Editing a nanobody against ribonuclease VapC

The target was bacterial ribonuclease VapC: MSEVVLDASALLAVFNGEPGSDRVIEALPEAVISAVNLAEVATKLQERGMPDDRIRANIEALELTVIPLEMGLAIDTGLLRAATRSAGLSLGDRACLALAGSLGATAVTTDRAWQDLDIGIAIELAR

The starting nanobody, numbered sequentially along its chain, was: DVQLQASGGGSVQAGGSLRLSCVASQNVSSFFFTGWYRQVPGSQRERVALILKGLILYAGSVEGRFTISRDNAKNSIYLQMNNLKPEDSAVYYCRALGKSTYWGQGTQVTVSS

Every structure and binding outcome here came from prediction, not measurement.

The first candidate carried Leu97→Val in the binder's CDR3, where leucine had rested against the target's Ile25 and Glu26. Predicted affinity rose, and this became the working design. Valine kept only the Glu26 contact, while the binder's Thr101 gained a hydrogen bond to that glutamate. The shorter side chain may have fitted more easily against the target helix, though the contacts did not settle the reason.

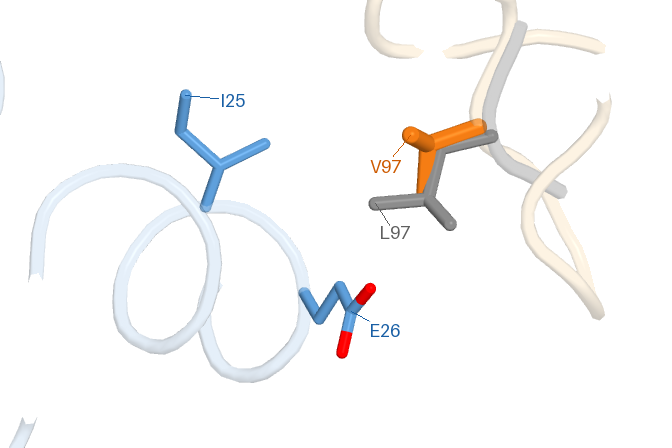
Leu97→Val beside target Ile25 and Glu26, with the old side chain in gray, the new one in orange and target residues in blue. Dashes in these pictures mark polar contacts in a single prediction; some don't hold up in repeat predictions, and the text doesn't count them.

Next came Lys53→Tyr in CDR2, replacing a lysine that only grazed the target's Ala61, Leu62 and Glu63. Predicted affinity was essentially unchanged, and the edit was not kept. Tyrosine lay against target Leu28 and Leu62, so extra hydrophobic contact at this spot was apparently not enough by itself.

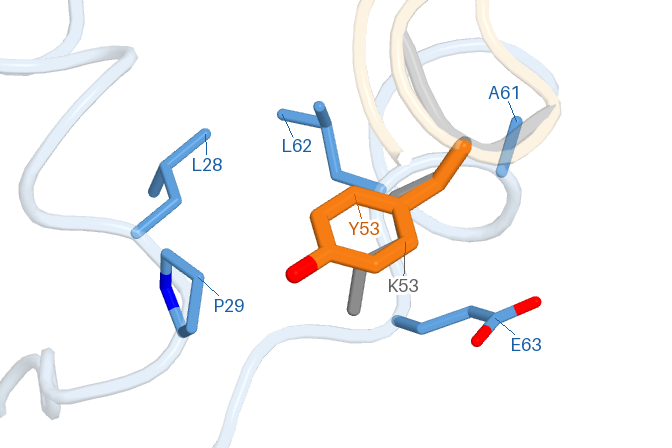
Lys53→Tyr with target Leu28, Ala61, Leu62 and Glu63.

In CDR1, the binder's Phe32 lay across the target's Ile25 and Pro29, and the third candidate made the edit Phe32→Asp. It underperformed the working design in silico and was dropped. Aspartate merely brushed Pro29. The binder's Val97 gained contact with target Ile25, but its Tyr37 lost a hydrogen bond to target Asp22, and its Arg95 lost a salt bridge to target Glu26. A short, charged side chain was probably a poor substitute for a ring on this nonpolar patch.

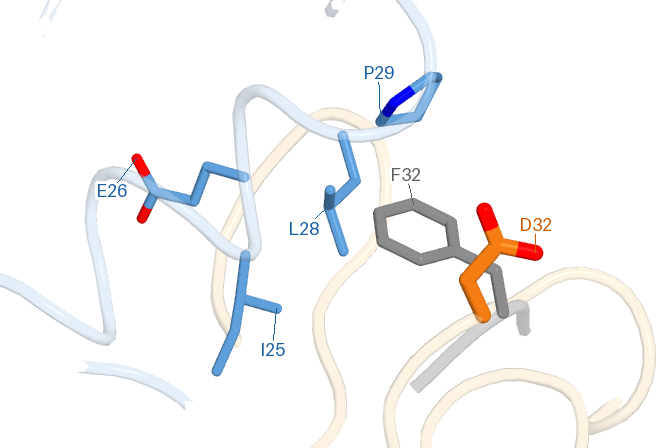
Phe32→Asp with target Ile25, Glu26, Leu28 and Pro29.

The fourth candidate, Leu57→Trp, changed a CDR2 leucine that leaned on the target's Phe15. The edit was predicted to diminish binding greatly, so leucine stayed. Tryptophan formed a hydrogen bond to the Phe15 backbone and touched target Gly17. These contacts likely failed to make up for the fit of leucine against the phenylalanine.

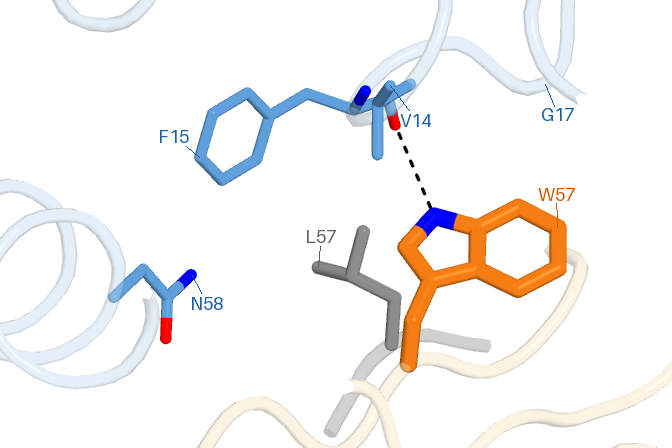
Leu57→Trp with target Val14, Phe15 and Gly17.

The fifth candidate combined Phe32→Lys in CDR1, Lys53→Arg in CDR2 and Thr101→Val in CDR3. On the target, the phenylalanine had covered Ile25 and Pro29, the lysine had skimmed Ala61 through Glu63, and the threonine had hydrogen-bonded to Glu26. Predicted affinity fell sharply, and the working design stood. Lys32 found no stable partner, Arg53 hydrogen-bonded to the backbone of target Leu62 and Glu63, and Val101 sat against Glu26 without a hydrogen bond. Losing the ring at position 32 was a plausible cause, but this candidate alone could not separate the edits.

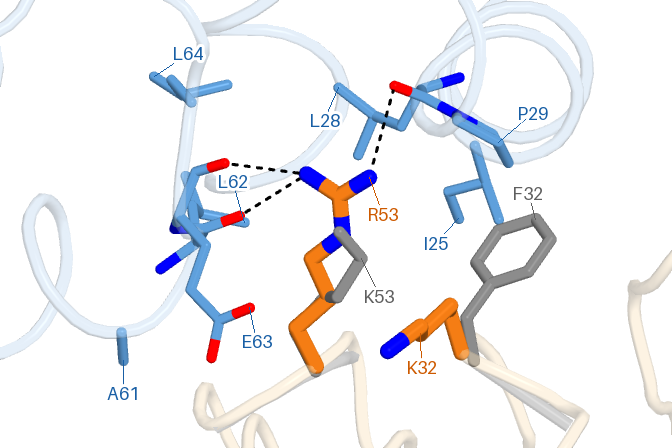
Lys53→Arg and Phe32→Lys with target Ile25, Pro29, Leu62 and Glu63.

The binder's Leu55, in CDR2, nestled among the target's Phe15, Asn58 and Leu62. The sixth candidate's edit, Leu55→Asn, was expected to hurt binding badly and was set aside. The complex could no longer be modelled reliably, leaving no new contacts to interpret. Asparagine is close to leucine in size but polar, which suggested that this largely greasy site needed a hydrophobic occupant.

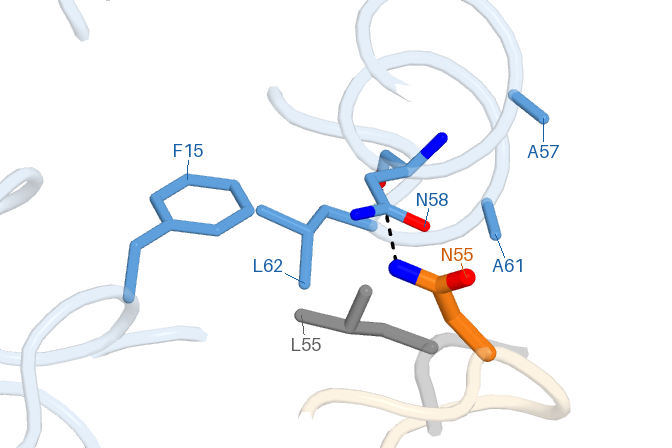
Leu55→Asn with target Phe15, Asn58, Ala61 and Leu62.

With Leu57→Val, the seventh candidate shortened the CDR2 side chain that met the target's Phe15. It underperformed by a wide margin in silico and was not adopted. Valine hardly reached Phe15. Being hydrophobic was evidently insufficient here, and leucine's extra carbon probably supplied the necessary reach.

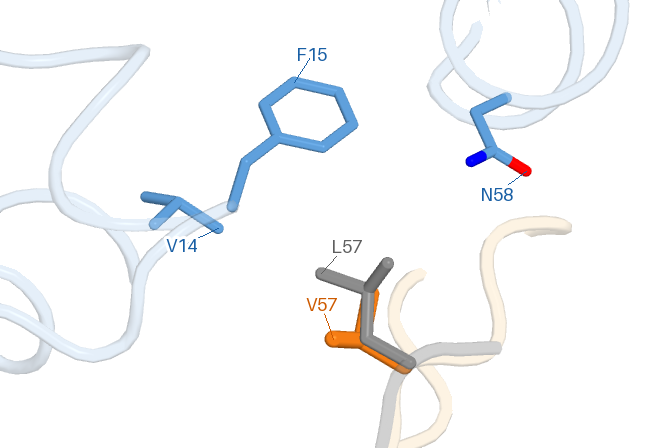
Leu57→Val with target Val14, Phe15 and Asn58.

The eighth candidate made the edit Thr101→Ser in CDR3, at the threonine that hydrogen-bonded to the target's Glu26. Predicted affinity held about level, and the working design was left as it was. Serine made only glancing contact with Glu26, which implied that the hydrogen bond contributed little. Water can often satisfy such polar groups about as well as a protein partner can.

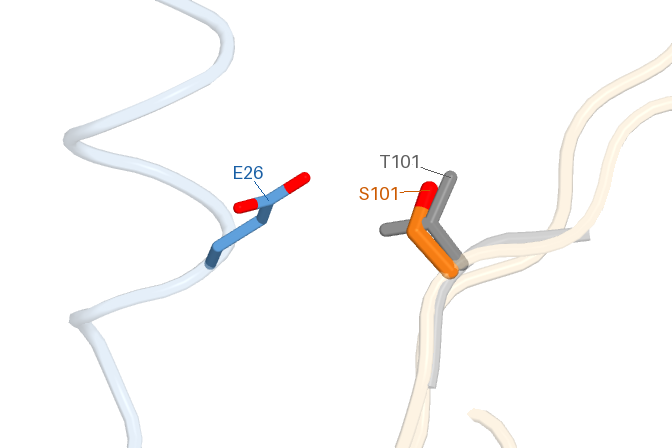
Thr101→Ser with target Glu26.

Val97→Lys, the ninth candidate, put a positive charge in CDR3 where valine had pressed against the target's Glu26. Predicted affinity fell steeply, so valine was retained. Lysine scarcely met Glu26 and formed no salt bridge with it. Elsewhere, the binder's Arg47 and Lys53 gained salt bridges to target Asp22 and Glu63, respectively, and its Leu50 met target Ile25. However, binder Phe32 left Ile25, and binder Tyr37 and Arg47 lost their respective hydrogen bonds to target Asp22 and the Val14 backbone. The long, charged side chain seemed to have shifted the interface at a cost the new salt bridges could not repay.

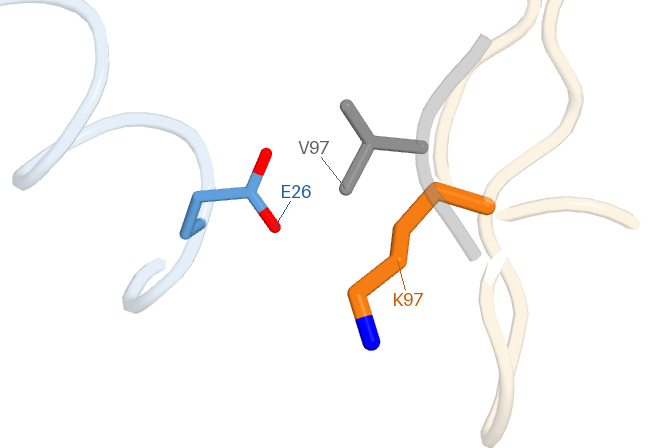
Val97→Lys with target Glu26.

The tenth candidate carried Leu57→Tyr, at the CDR2 contact with the target's Phe15. This edit was expected to hurt binding and was not kept. Tyrosine still lay against Phe15 and also reached target Met50, so the contacts alone did not explain the loss. Its flat, rigid ring may have suited the space less well than leucine did.

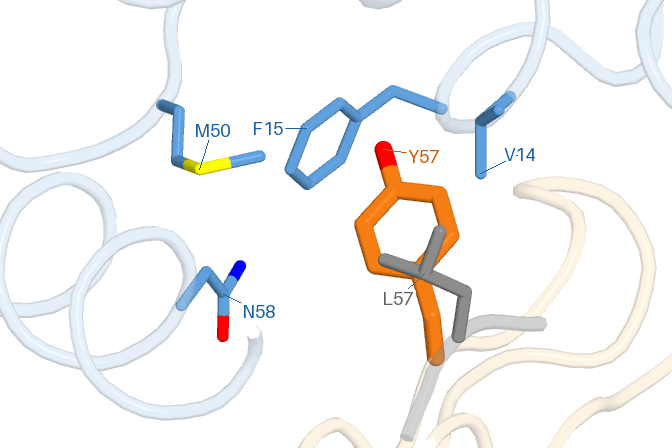
Leu57→Tyr with target Val14, Phe15 and Met50.

The eleventh candidate made Lys53→Arg on its own, at the CDR2 lysine that lightly touched the target's Ala61, Leu62 and Glu63. It outperformed the working design in silico and took its place. Arginine lay along target Leu28 and Glu63 and hydrogen-bonded to the backbone of Leu62 and Glu63. Its guanidinium group offers several hydrogen-bond donors, and it probably engaged carbonyls at the end of the target helix in a way that lysine and tyrosine had not. This also pointed to the other edits as the source of the fifth candidate's loss.

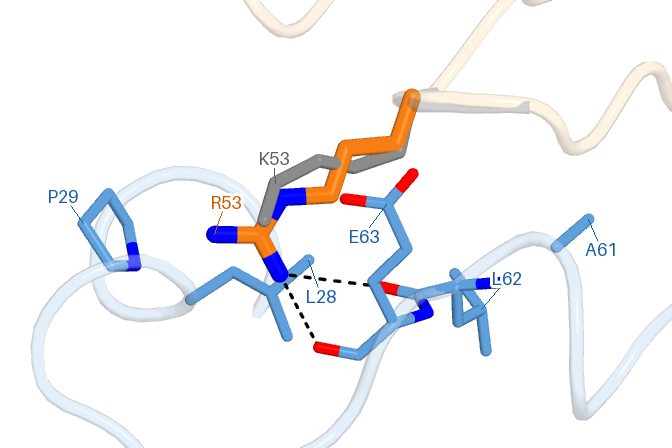
Lys53→Arg with target Leu28, Leu62 and Glu63.

The twelfth candidate joined Phe32→His and Phe33→Met in CDR1 with Thr101→Ser in CDR3. Both phenylalanines had touched the target's Ile25, Phe32 had also covered its Pro29, and the threonine had hydrogen-bonded to its Glu26. Together the edits were predicted to boost binding, and all three entered the working design. His32 kept the Pro29 contact and added a hydrogen bond to the Ile25 backbone, Met33 stayed against Ile25, and Ser101 only brushed Glu26. The binder's Leu57 and Val97 gained contact with target Val14 and Ile25, respectively, while its Arg95 lost packing against target Asp22 but kept the salt bridge. A ring able to hydrogen-bond may have suited position 32, and flexible methionine may have let the surfaces settle, but no single edit could be credited.

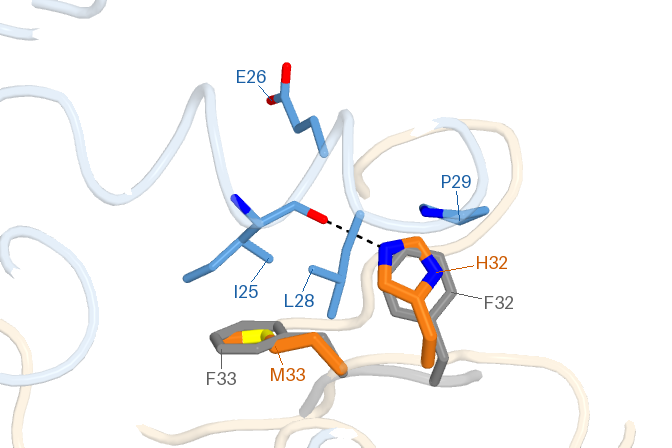
Phe32→His and Phe33→Met with target Ile25, Glu26, Leu28 and Pro29.

The thirteenth candidate applied Leu57→Tyr to this new background, where the CDR2 leucine touched both Val14 and Phe15 of the target. Predicted affinity fell a long way, and leucine again stayed. Tyrosine made only faint contact with Phe15, and the binder's framework residue Arg47 lost a hydrogen bond to target Ser21. The penalty was larger than before, perhaps because leucine now had a closer fit to lose.

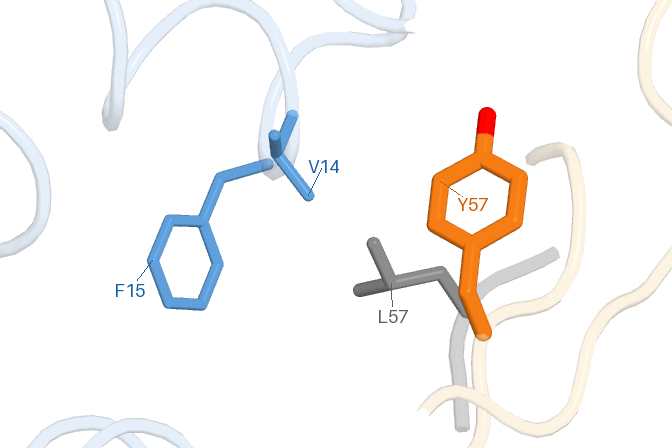
Leu57→Tyr with target Val14 and Phe15.

In the fourteenth candidate, Leu55→Tyr replaced the CDR2 leucine seated among the target's Phe15, Asn58 and Leu62. It was predicted to diminish binding severely and was discarded. Tyrosine touched the same residues, and binder Arg53 gained packing against target Glu63, but binder Leu57 and Val97 came away from target Val14 and Ile25, respectively. The larger ring may have propped the surfaces apart even while keeping its own neighbours.

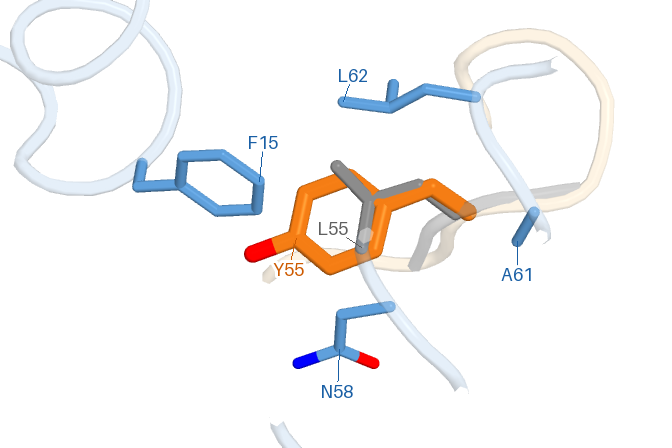
Leu55→Tyr with target Phe15, Asn58, Ala61 and Leu62.

The fifteenth candidate brought together Met33→Phe in CDR1 with Leu50→Met and Leu55→Asp in CDR2. Met33 had rested on the target's Ile25, Leu50 had just grazed it, and Leu55 had contacted target Phe15, Asn58 and Leu62. The combination underperformed heavily in silico and was not carried forward. No trustworthy bound arrangement emerged. A charge in the hydrophobic site around position 55 was a likely culprit, given the asparagine result, although the other edits could have contributed.

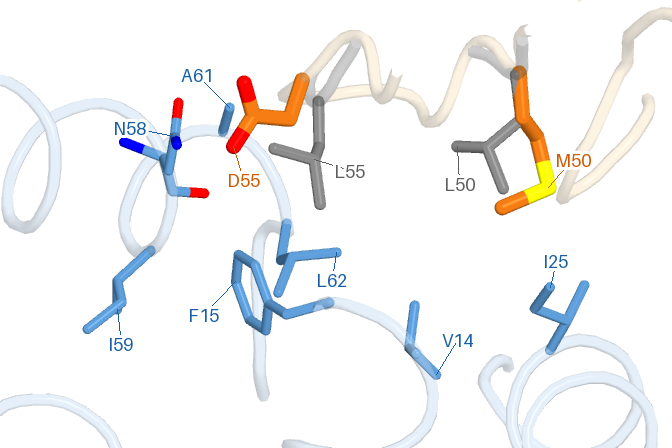
Leu55→Asp and Leu50→Met, laid onto the working design's pose, with target Phe15, Ile25, Asn58 and Leu62.

The sixteenth candidate made the CDR2 edits Arg53→Gly, Leu55→Ser and Leu57→Gly. Arg53 had touched the target's Leu28 and Leu62 and hydrogen-bonded to its backbone at Leu62 and Glu63, while the two leucines had together covered target Val14, Phe15, Asn58 and Leu62. These edits were expected to hurt binding greatly, and the working design was unchanged. The binder could not be placed on the target with confidence. Removing so much side chain probably stripped the loop of its grip, and the glycines may have loosened it, but each edit's share was unknown.

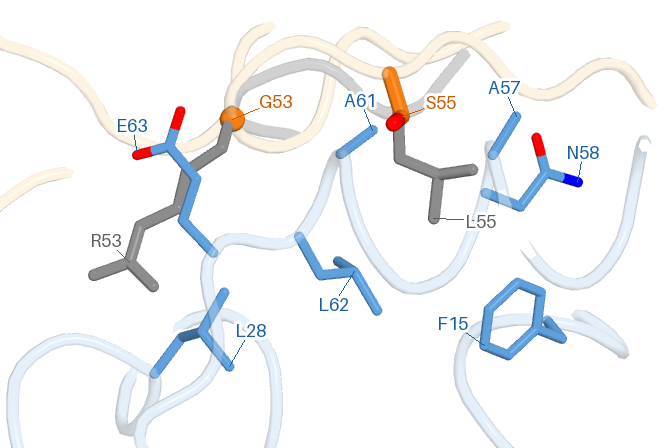
Leu55→Ser and Arg53→Gly, laid onto the working design's pose, with target Phe15, Leu28, Leu62 and Glu63.

The best design overall was the twelfth candidate, which carried Phe32→His, Phe33→Met, Lys53→Arg, Leu97→Val and Thr101→Ser. It far outperformed the starting nanobody in silico, and its interface was modelled with confidence.

Its sequence was: DVQLQASGGGSVQAGGSLRLSCVASQNVSSFHMTGWYRQVPGSQRERVALILRGLILYAGSVEGRFTISRDNAKNSIYLQMNNLKPEDSAVYYCRAVGKSSYWGQGTQVTVSS

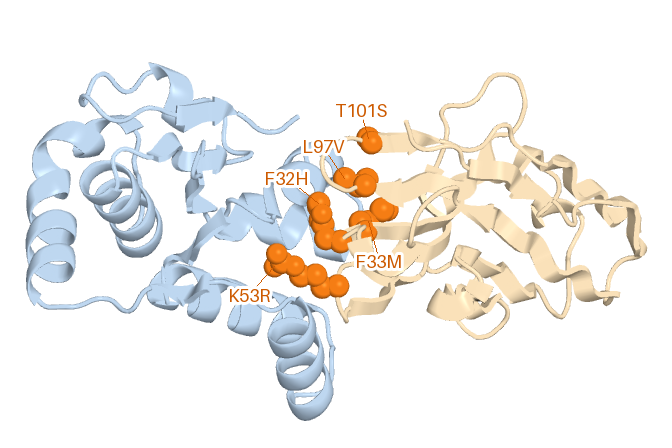
The whole final complex, with the target in pale blue, the binder in pale orange and the side chains that differ from the start as orange spheres.

Taken together, the predictions favored a binder whose CDR2 laid well-fitted aliphatic side chains over the target's hydrophobic surface. Binder Leu55 met target Phe15, Asn58 and Leu62, and binder Leu57 met target Val14 and Phe15. Every replacement tried for either leucine lowered predicted affinity. At binder position 53, the preference was for arginine, hydrogen-bonded to the target backbone at Leu62 and Glu63. Binder Leu52 lay against target Ile25, Leu28 and Leu62, and binder Gly54 shared a backbone hydrogen bond with target Ala61, though neither was edited.

Around the target's Ile25, Glu26 and Pro29, the predictions favored a compact valine at binder position 97 and appeared to prefer a ring at 32. Histidine at 32 and methionine at 33 were favored only as part of a combination, while 101 accepted threonine or serine. The binder's Arg95, salt-bridged to target Asp22 and Glu26, and its Arg47, hydrogen-bonded to target Ser21 and the Val14 backbone, supplied polar contacts whose importance went untested. The changes to avoid, by these predictions, were polar residues at 55, aromatic rings at 55 or 57, a shorter side chain at 57, aspartate and probably lysine at 32, and lysine at 97, even with a target glutamate beside it.